# Mutating a nanobody against a DUF2513 protein

The target is a DUF2513 domain-containing protein from Pseudomonadota.

Target sequence: MKRDLDLVRDLLLALEERHSGHIYPAKLKVAGRSGYEVSYHLAILEDAGFVRRPEVTITPGSVVSGRAIQQAGSSIRMTWQGHEFLDTVRDPEIWRKTKAGASKVGSVGVDLLWGLAKEYVRAEIKERLGISLE

Starting nanobody, numbered sequentially along the chain: QVQLVESGGGLVQAGGSLRLSCAASGSLSGFNAVGWYRQAPGKQREVVATSILRRYLAYADSVKGRFTISRDNDKNTVDLQMNNLKPEDTADYYCRALRFRGDGEDLDYWGQGTQVTVSS

Modelled complex:
Amino acid sequence: MKRDLDLVRDLLLALEERHSGHIYPAKLKVAGRSGYEVSYHLAILEDAGFVRRPEVTITPGSVVSGRAIQQAGSSIRMTWQGHEFLDTVRDPEIWRKTKAGASKVGSVGVDLLWGLAKEYVRAEIKERLGISLE
Amino acid sequence: QVQLVESGGGLVQAGGSLRLSCAASGSLSGFNAVGWYRQAPGKQREVVATSILRRYLAYADSVKGRFTISRDNDKNTVDLQMNNLKPEDTADYYCRALRFRGDGEDLDYWGQGTQVTVSS
Repeated sequence: MKRDLDLVRDLLLALEERHSGHIYPAKLKVAGRSGYEVSYHLAILEDAGFVRRPEVTITPGSVVSGRAIQQAGSSIRMTWQGHEFLDTVRDPEIWRKTKAGASKVGSVGVDLLWGLAKEYVRAEIKERLGISLE
Repeated sequence: QVQLVESGGGLVQAGGSLRLSCAASGSLSGFNAVGWYRQAPGKQREVVATSILRRYLAYADSVKGRFTISRDNDKNTVDLQMNNLKPEDTADYYCRALRFRGDGEDLDYWGQGTQVTVSS
């Protein structure tokens, strides 16, 4: 399955909209997307460090049910890095330029996408400051 | 305005090597991406190798391990070392430089190209 850059961004937006910091992946829906597409892209987001499962720790001698362990390990949340990436690409015009830039250079790695987005943000800020100083 | 001029193309036998060079009339340090592209007869132009943000390198799968892009800011050039050349590498090779813009589209500069022919 090919990576879909818009689904990467849309999943982070959907996670941000939740009142709880955690959600079970089966409850995370994106219009027009299959459960397979969502699952695949959640795995990509986890690999990139943008989402994380809570760590379950079992203290020796404690009584903890298997259901409680399974439930704790099955939810996801957005990480600090996920929030930082989303903030960089939140502006639709920055996102459009970032995707176009990635296509021009022939690569779509997540670290590159974030780097490109930062450079487009920097270019916008530099252009605004130049206009303001004149 | 920047002018890009490629050199180093020519005829070489399969298994041989060539080094392409792209000289820029202005500083390459102001560009967010520089790279090499090629177009074989009857085919669309494709990416060969790019140097992005002075930090990322991207290569087409067909050239990985054989081609190396390098950037020399002092000489104001971007070079493509091509080793173990194959007949399918025969193409016009173009240098490209991109300057990202916040307002408007990217500034996109192309060289005139240099021909590489790999004989079997």

All structures and outcomes here are a structural model's predictions, unverified by experiment.

## Round 1: L98I

Is L98I, in CDR3, predicted to sacrifice binding strength?

Prediction: No, strength improves over the starting design.

Like leucine, isoleucine rests against target K104, and the binder's framework V47 now also meets target G106. The side chain, branched closer to the backbone, may seat the binder better. L98I is carried forward in the reference, the best design so far.

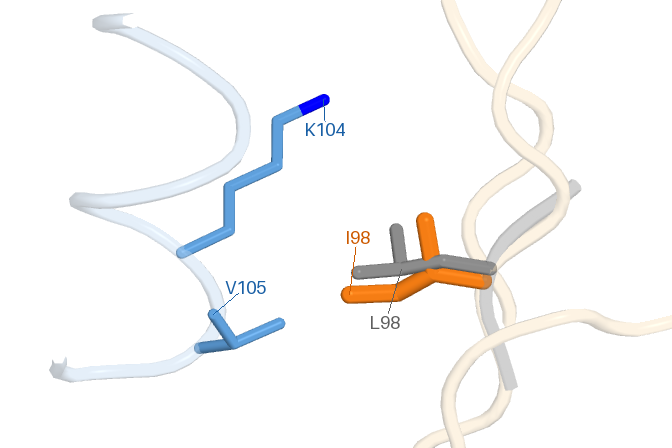
L98I beside target K104 and V105, with the old side chain gray, the new one orange and target residues blue. Each close-up shows one of several predicted models, with close polar atoms joined by dashes; the text follows the consensus of the predictions, so the two can differ.

## Round 2: R96F

Should the CDR3 variant R96F bind more tightly or more loosely than the reference?

Prediction: Far more loosely.

Binder R96 lies against target K104 and hydrogen-bonds to its backbone; phenylalanine only grazes it. Binder Y37 also loses its bond to that backbone, although binder D108 gains a salt bridge to the lysine. A rigid, uncharged ring seems a poor substitute here.

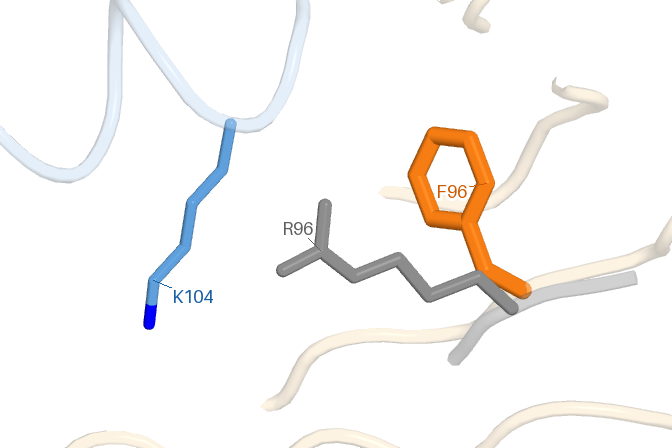
R96F beside target K104.

## Round 3: G102A

Is G102A, in CDR3, likely to hurt the interaction?

Prediction: Yes, it likely hurts it.

Alanine keeps glycine's backbone hydrogen bond to target E127 and adds contact with target A123 and E124, so lost contacts are not the explanation. The loop may need glycine's freedom to bend.

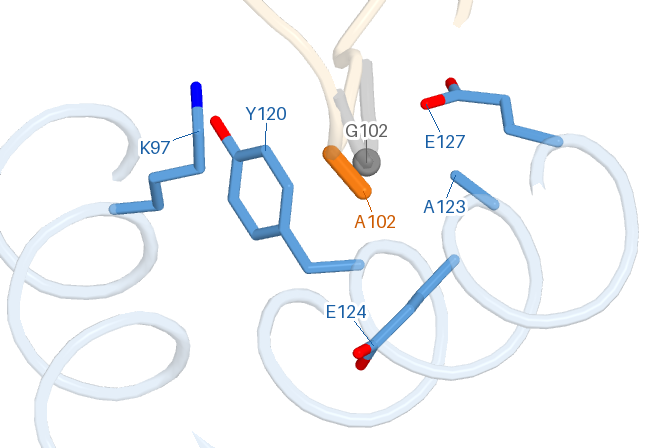
G102A with target K97, Y120, A123, E124 and E127.

## Round 4: L53I

What happens to computed affinity when L53I is introduced into CDR2?

Prediction: Affinity falls.

Both side chains lie against G115, L116 and E119 on a target helix. Elsewhere, binder E105 gains a salt bridge to target R96, while binder V47 leaves target G106. With the local partners unchanged, leucine's shape may simply suit this helix better.

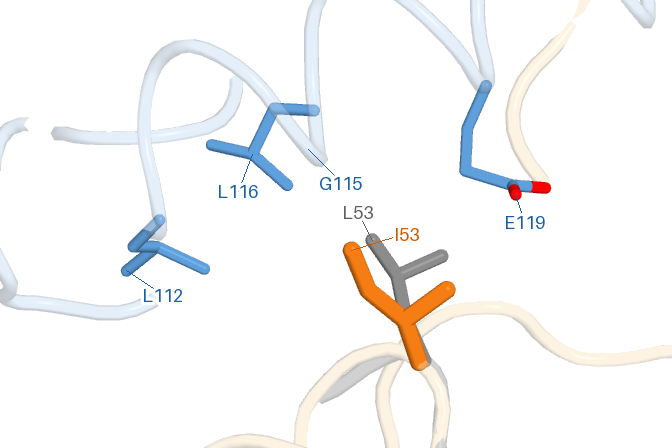
L53I with target L112, G115, L116 and E119.

## Round 5: F100S

Is the CDR3 variant F100S expected to be a stronger binder?

Prediction: No, it is a much weaker one.

Binder F100 nestles against target L116 and Y120. With serine, the model cannot place the binder reliably. A small polar group presumably leaves this greasy patch uncovered.

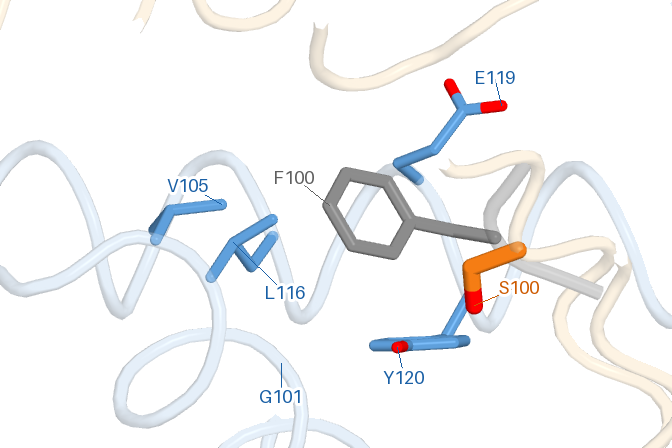
F100S laid onto the reference pose, with target G101, V105, L116, E119 and Y120.

## Round 6: L53F

Does L53F, in CDR2, cost predicted binding strength?

Prediction: Yes, a great deal.

The ring keeps leucine's three partners and reaches target L112 too. Despite some new contacts elsewhere, three hydrogen bonds vanish: binder N32 to target E119, binder R101 to target K97, and binder G102 to target E127. The extra bulk may shift the binder and dislodge the other loops.

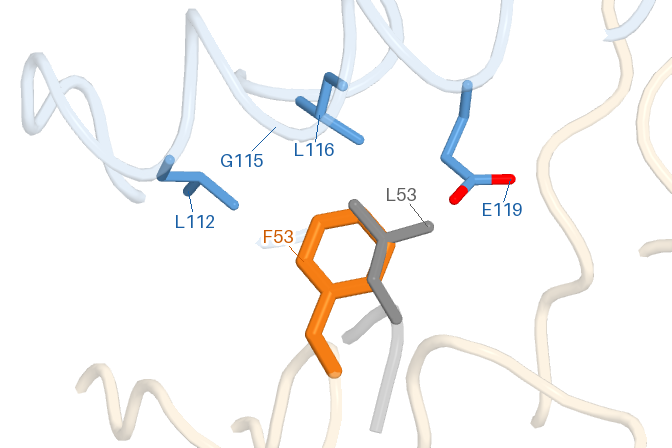
L53F with target L112, G115, L116 and E119.

## Round 7: D106L

Would the CDR3 variant D106L hold the target more tightly or more loosely than the reference?

Prediction: Much more loosely.

Binder D106 forms a salt bridge with target K104 and a hydrogen bond with target Y120. Leucine is similar in size but can make neither, which probably explains why no convincing complex emerges.

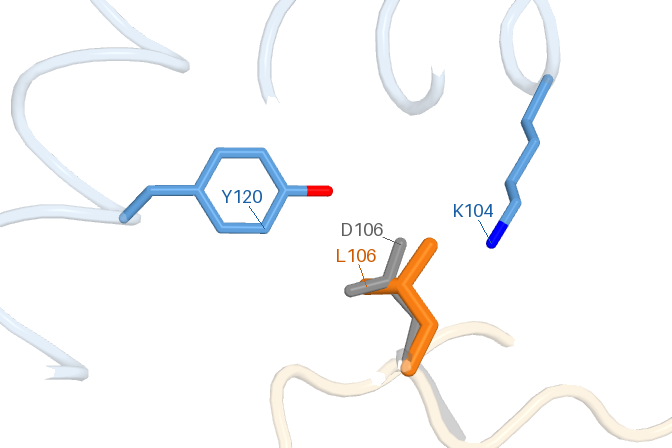
D106L laid onto the reference pose, with target K104 and Y120.

## Round 8: R101G

Is R101G, in CDR3, likely to harm the interaction?

Prediction: Yes, it probably does.

Binder R101 hydrogen-bonds through its backbone to target K97, whereas glycine only brushes target E119, Y120 and A123. Binder G102 and D103 lose their backbone bonds to target E127, and binder N32 its bond to target E119. Arginine may help position the loop, perhaps through its charge near these glutamates.

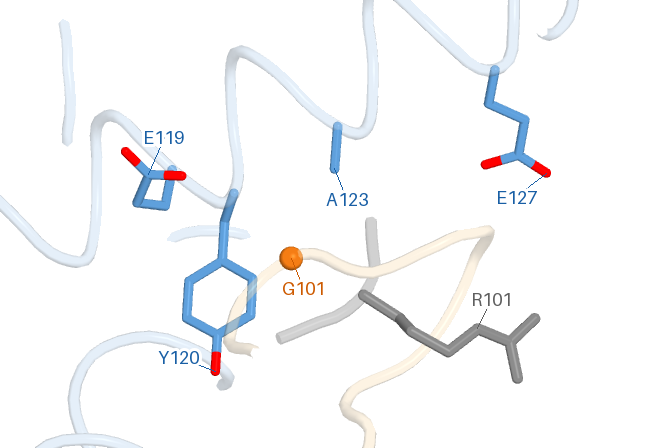
R101G with target E119, Y120, A123 and E127.

## Round 9: G104Y

How does modelled affinity respond to G104Y in CDR3?

Prediction: Affinity rises.

Tyrosine preserves glycine's backbone hydrogen bond to target K97 and adds packing against target E127. Binder N32 now leans on target E119, and binder D103 on target R128, though D103 also nears the like-charged target E124. The ring plausibly covers surface that glycine leaves bare. G104Y joins L98I in the reference.

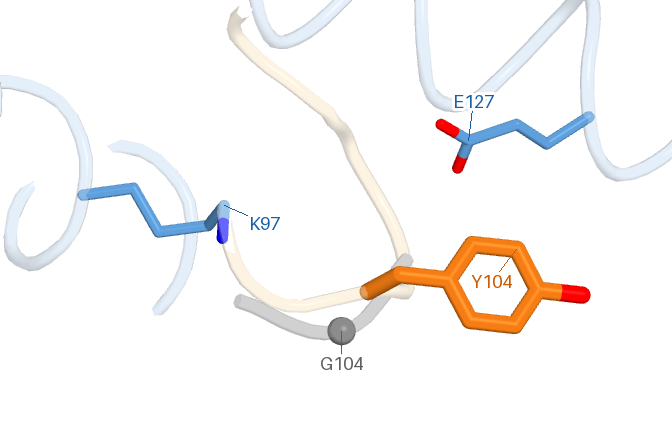
G104Y with target K97 and E127.

## Round 10: R99W

Does the CDR3 mutation R99W make a stronger binder in the model?

Prediction: No, a far weaker one.

Binder R99 has no lasting contact with the target, yet tryptophan leaves the model without a dependable binding arrangement. Contacts do not explain this; the arginine may support the loop's shape.

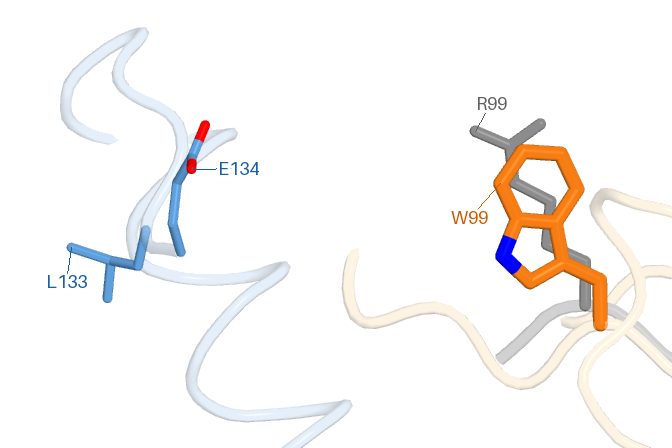
R99W with target L133 and E134.

## Round 11: F100Q

Is binding strength expected to suffer with F100Q in CDR3?

Prediction: Yes, severely.

In the current reference, binder F100 sits against target L116, E119 and Y120. Glutamine is longer than serine but likewise yields no trustworthy pose, suggesting that the patch needs a broad hydrophobic face as well as reach.

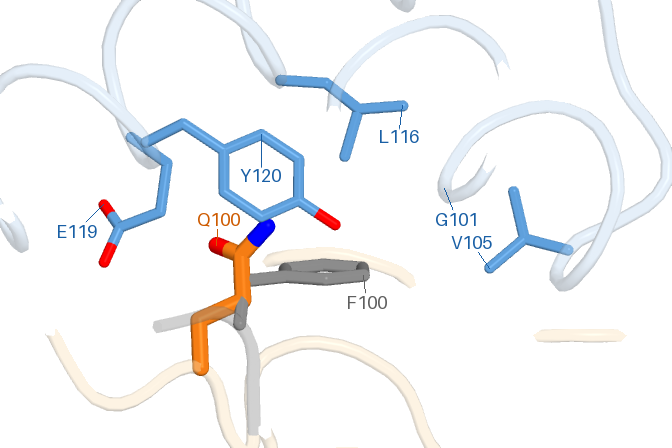
F100Q laid onto the reference pose, with target G101, V105, L116, E119 and Y120.

## Round 12: Y56D

Should Y56D, in CDR2, tighten or loosen binding relative to the reference?

Prediction: It loosens it greatly.

Binder Y56 covers target D111 and L112 and hydrogen-bonds to the backbone of D111. With aspartate, the binder's placement becomes uncertain. Losing the ring and bringing a negative charge toward D111 could both contribute.

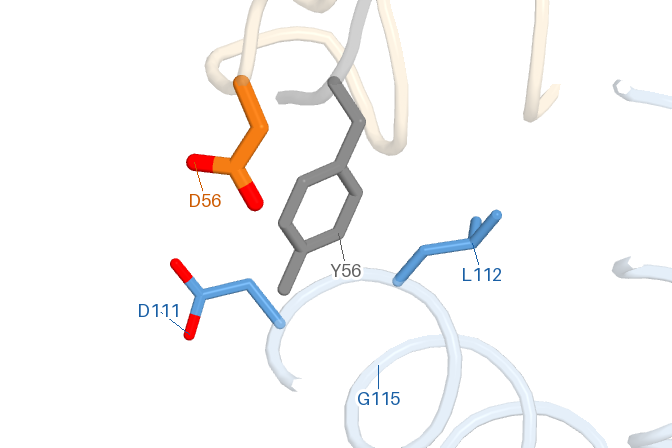
Y56D with target D111, L112 and G115.

## Round 13: R96K

Is R96K, in CDR3, likely to hurt the interaction?

Prediction: No, it probably stays about the same.

Lysine lacks arginine's hydrogen bond and hardly reaches target K104, which gains a salt bridge to binder D108. Binder N32 and F100 stop packing against target E119. Phenylalanine loses the same hydrogen bond and fares far worse, so a flexible, positive side chain may matter more than that bond. The reference keeps R96.

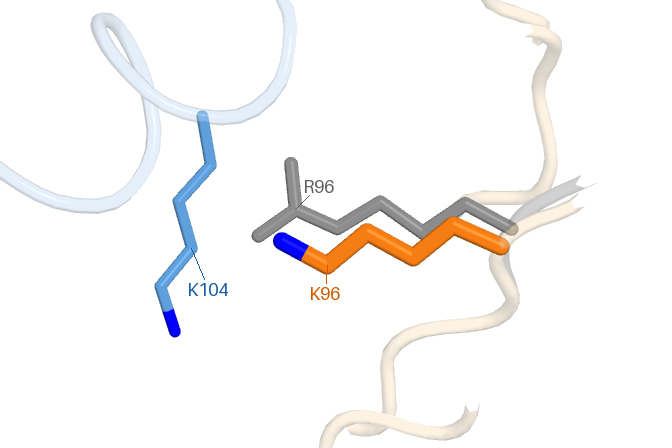
R96K beside target K104.

## Round 14: R96Y

What happens to computed affinity with R96Y in CDR3?

Prediction: Affinity falls sharply.

Tyrosine retains the hydrogen bond to target K104's backbone but not arginine's packing there, and binder F100 loses touch with target E119. The bond alone appears insufficient: both rings tried here fare badly, while lysine is tolerated.

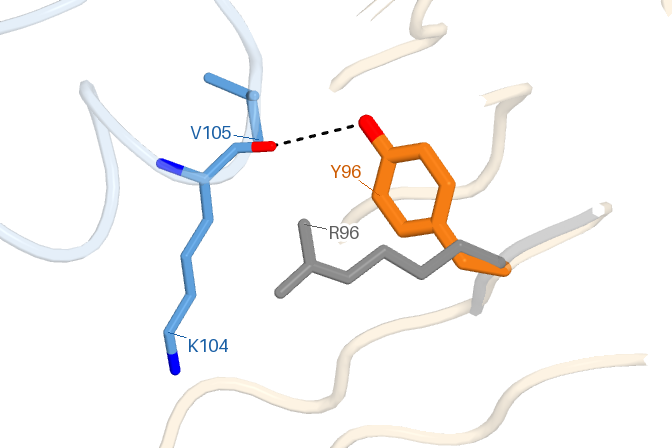
R96Y with target K104 and V105.

## Round 15: G102V

Is the CDR3 variant G102V predicted to bind more strongly?

Prediction: No, it binds more weakly.

Valine keeps the backbone bond to target E127 and adds contacts with target E93, I94, Y120 and E124. New salt bridges form elsewhere, but binder L53 leaves target L116, and binder N32 and F100 stop packing against target E119. As with alanine, a side chain here may distort the loop.

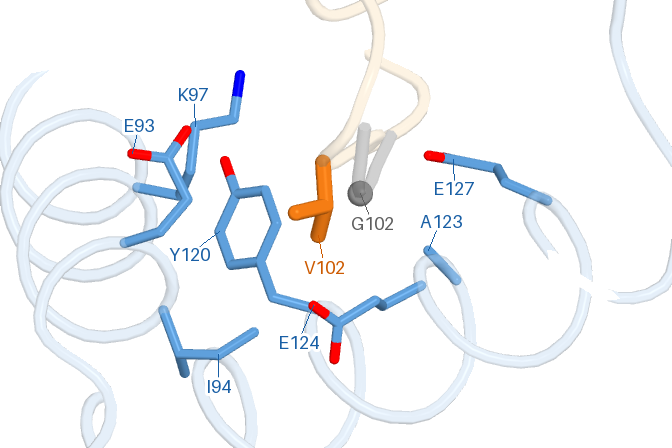
G102V with target E93, I94, K97, Y120, A123, E124 and E127.

## Round 16: Y104D

Does Y104D, in CDR3, sacrifice modelled binding strength?

Prediction: Yes, much of it.

Binder Y104 bonds to target K97 and rests on target E127; aspartate holds on to neither. Binder R101 also loses its bond to K97, and binder R96 and F100 each shed a contact. Since even glycine keeps the backbone bond, repulsion from target E127 may add to the cost of losing the ring.

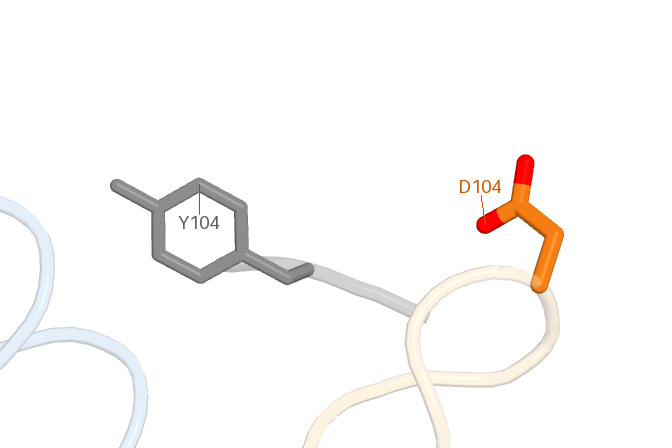
Y104D, with the old binder laid onto the new pose and no target residue close enough to draw.

## Round 17: R101M

Would the CDR3 variant R101M bind more tightly or more loosely than the reference?

Prediction: Far more loosely.

Binder R101 bonds to target K97 through its backbone, which methionine could also do in principle, yet the model settles on no credible complex. Glycine is also unfavorable here, so positive charge may be what both lack.

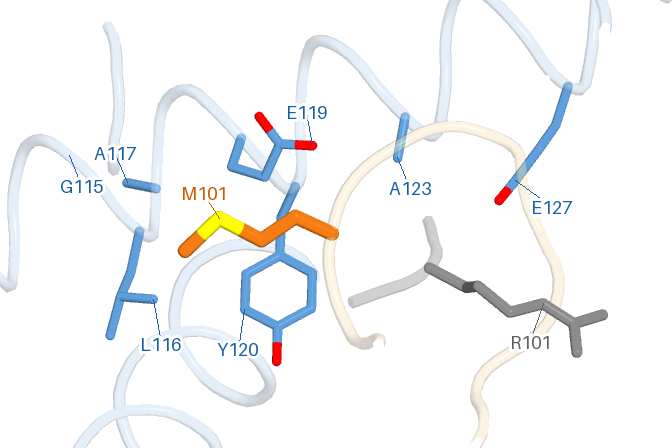
R101M laid onto the reference pose, with target G115, L116, A117, E119, Y120, A123 and E127.

## Round 18: R99G

Is R99G, in CDR3, likely to impair the interaction?

Prediction: Yes, it likely does.

Neither arginine nor glycine touches the target consistently, so contacts offer no explanation. Together with R99W, this suggests an indirect role for arginine, through loop shape or overall charge.

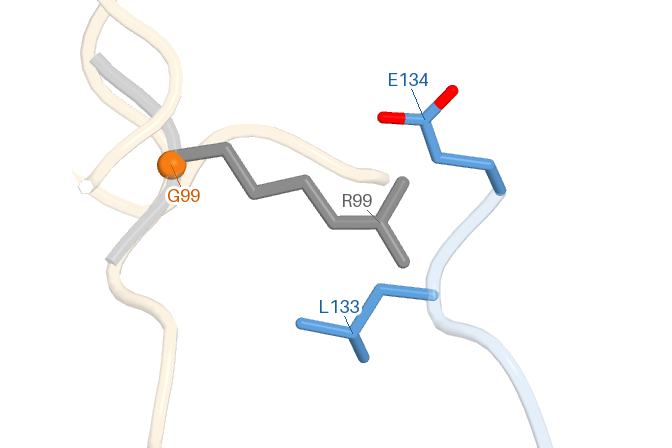
R99G with target L133 and E134.

## The resulting design

The best design, from round 9, combines L98I and G104Y. It is predicted to bind far better than the start, with moderate confidence in the modelled interface.

Final nanobody: QVQLVESGGGLVQAGGSLRLSCAASGSLSGFNAVGWYRQAPGKQREVVATSILRRYLAYADSVKGRFTISRDNDKNTVDLQMNNLKPEDTADYYCRAIRFRGDYEDLDYWGQGTQVTVSS

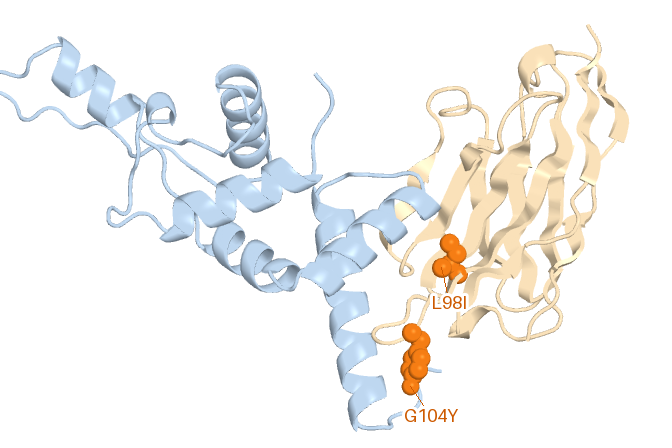
The final complex, with the target pale blue, the binder pale orange and the side chains that differ from the start as orange spheres.

## What this target wants from a binder

Along the target surface from D111 to Y120, the predictions favor well-fitted hydrophobic and aromatic side chains: binder Y56 on D111 and L112, binder L53 on G115 and L116, and binder F100 on L116 and Y120.

Around target K104, they favor isoleucine at binder 98, arginine or lysine at 96, and aspartate at 106, which also bonds to target Y120. Binder Y37 and T50, never mutated, add hydrogen bonds to the target backbone at K104 and V105.

Toward target K97 and E127, they favor a CDR3 that keeps its backbone hydrogen bonds, with arginine at 101, glycine at 102 and tyrosine at 104. Binder R99 is also preferred, despite lacking a steady contact.

They disfavor rings at binder 96, small or polar replacements for F100, aspartate at 56 or 104, a reshaped or bulkier 53, added bulk at 102, and loss of charge at 99, 101 or 106. Extra contacts at one position do not by themselves improve predicted binding.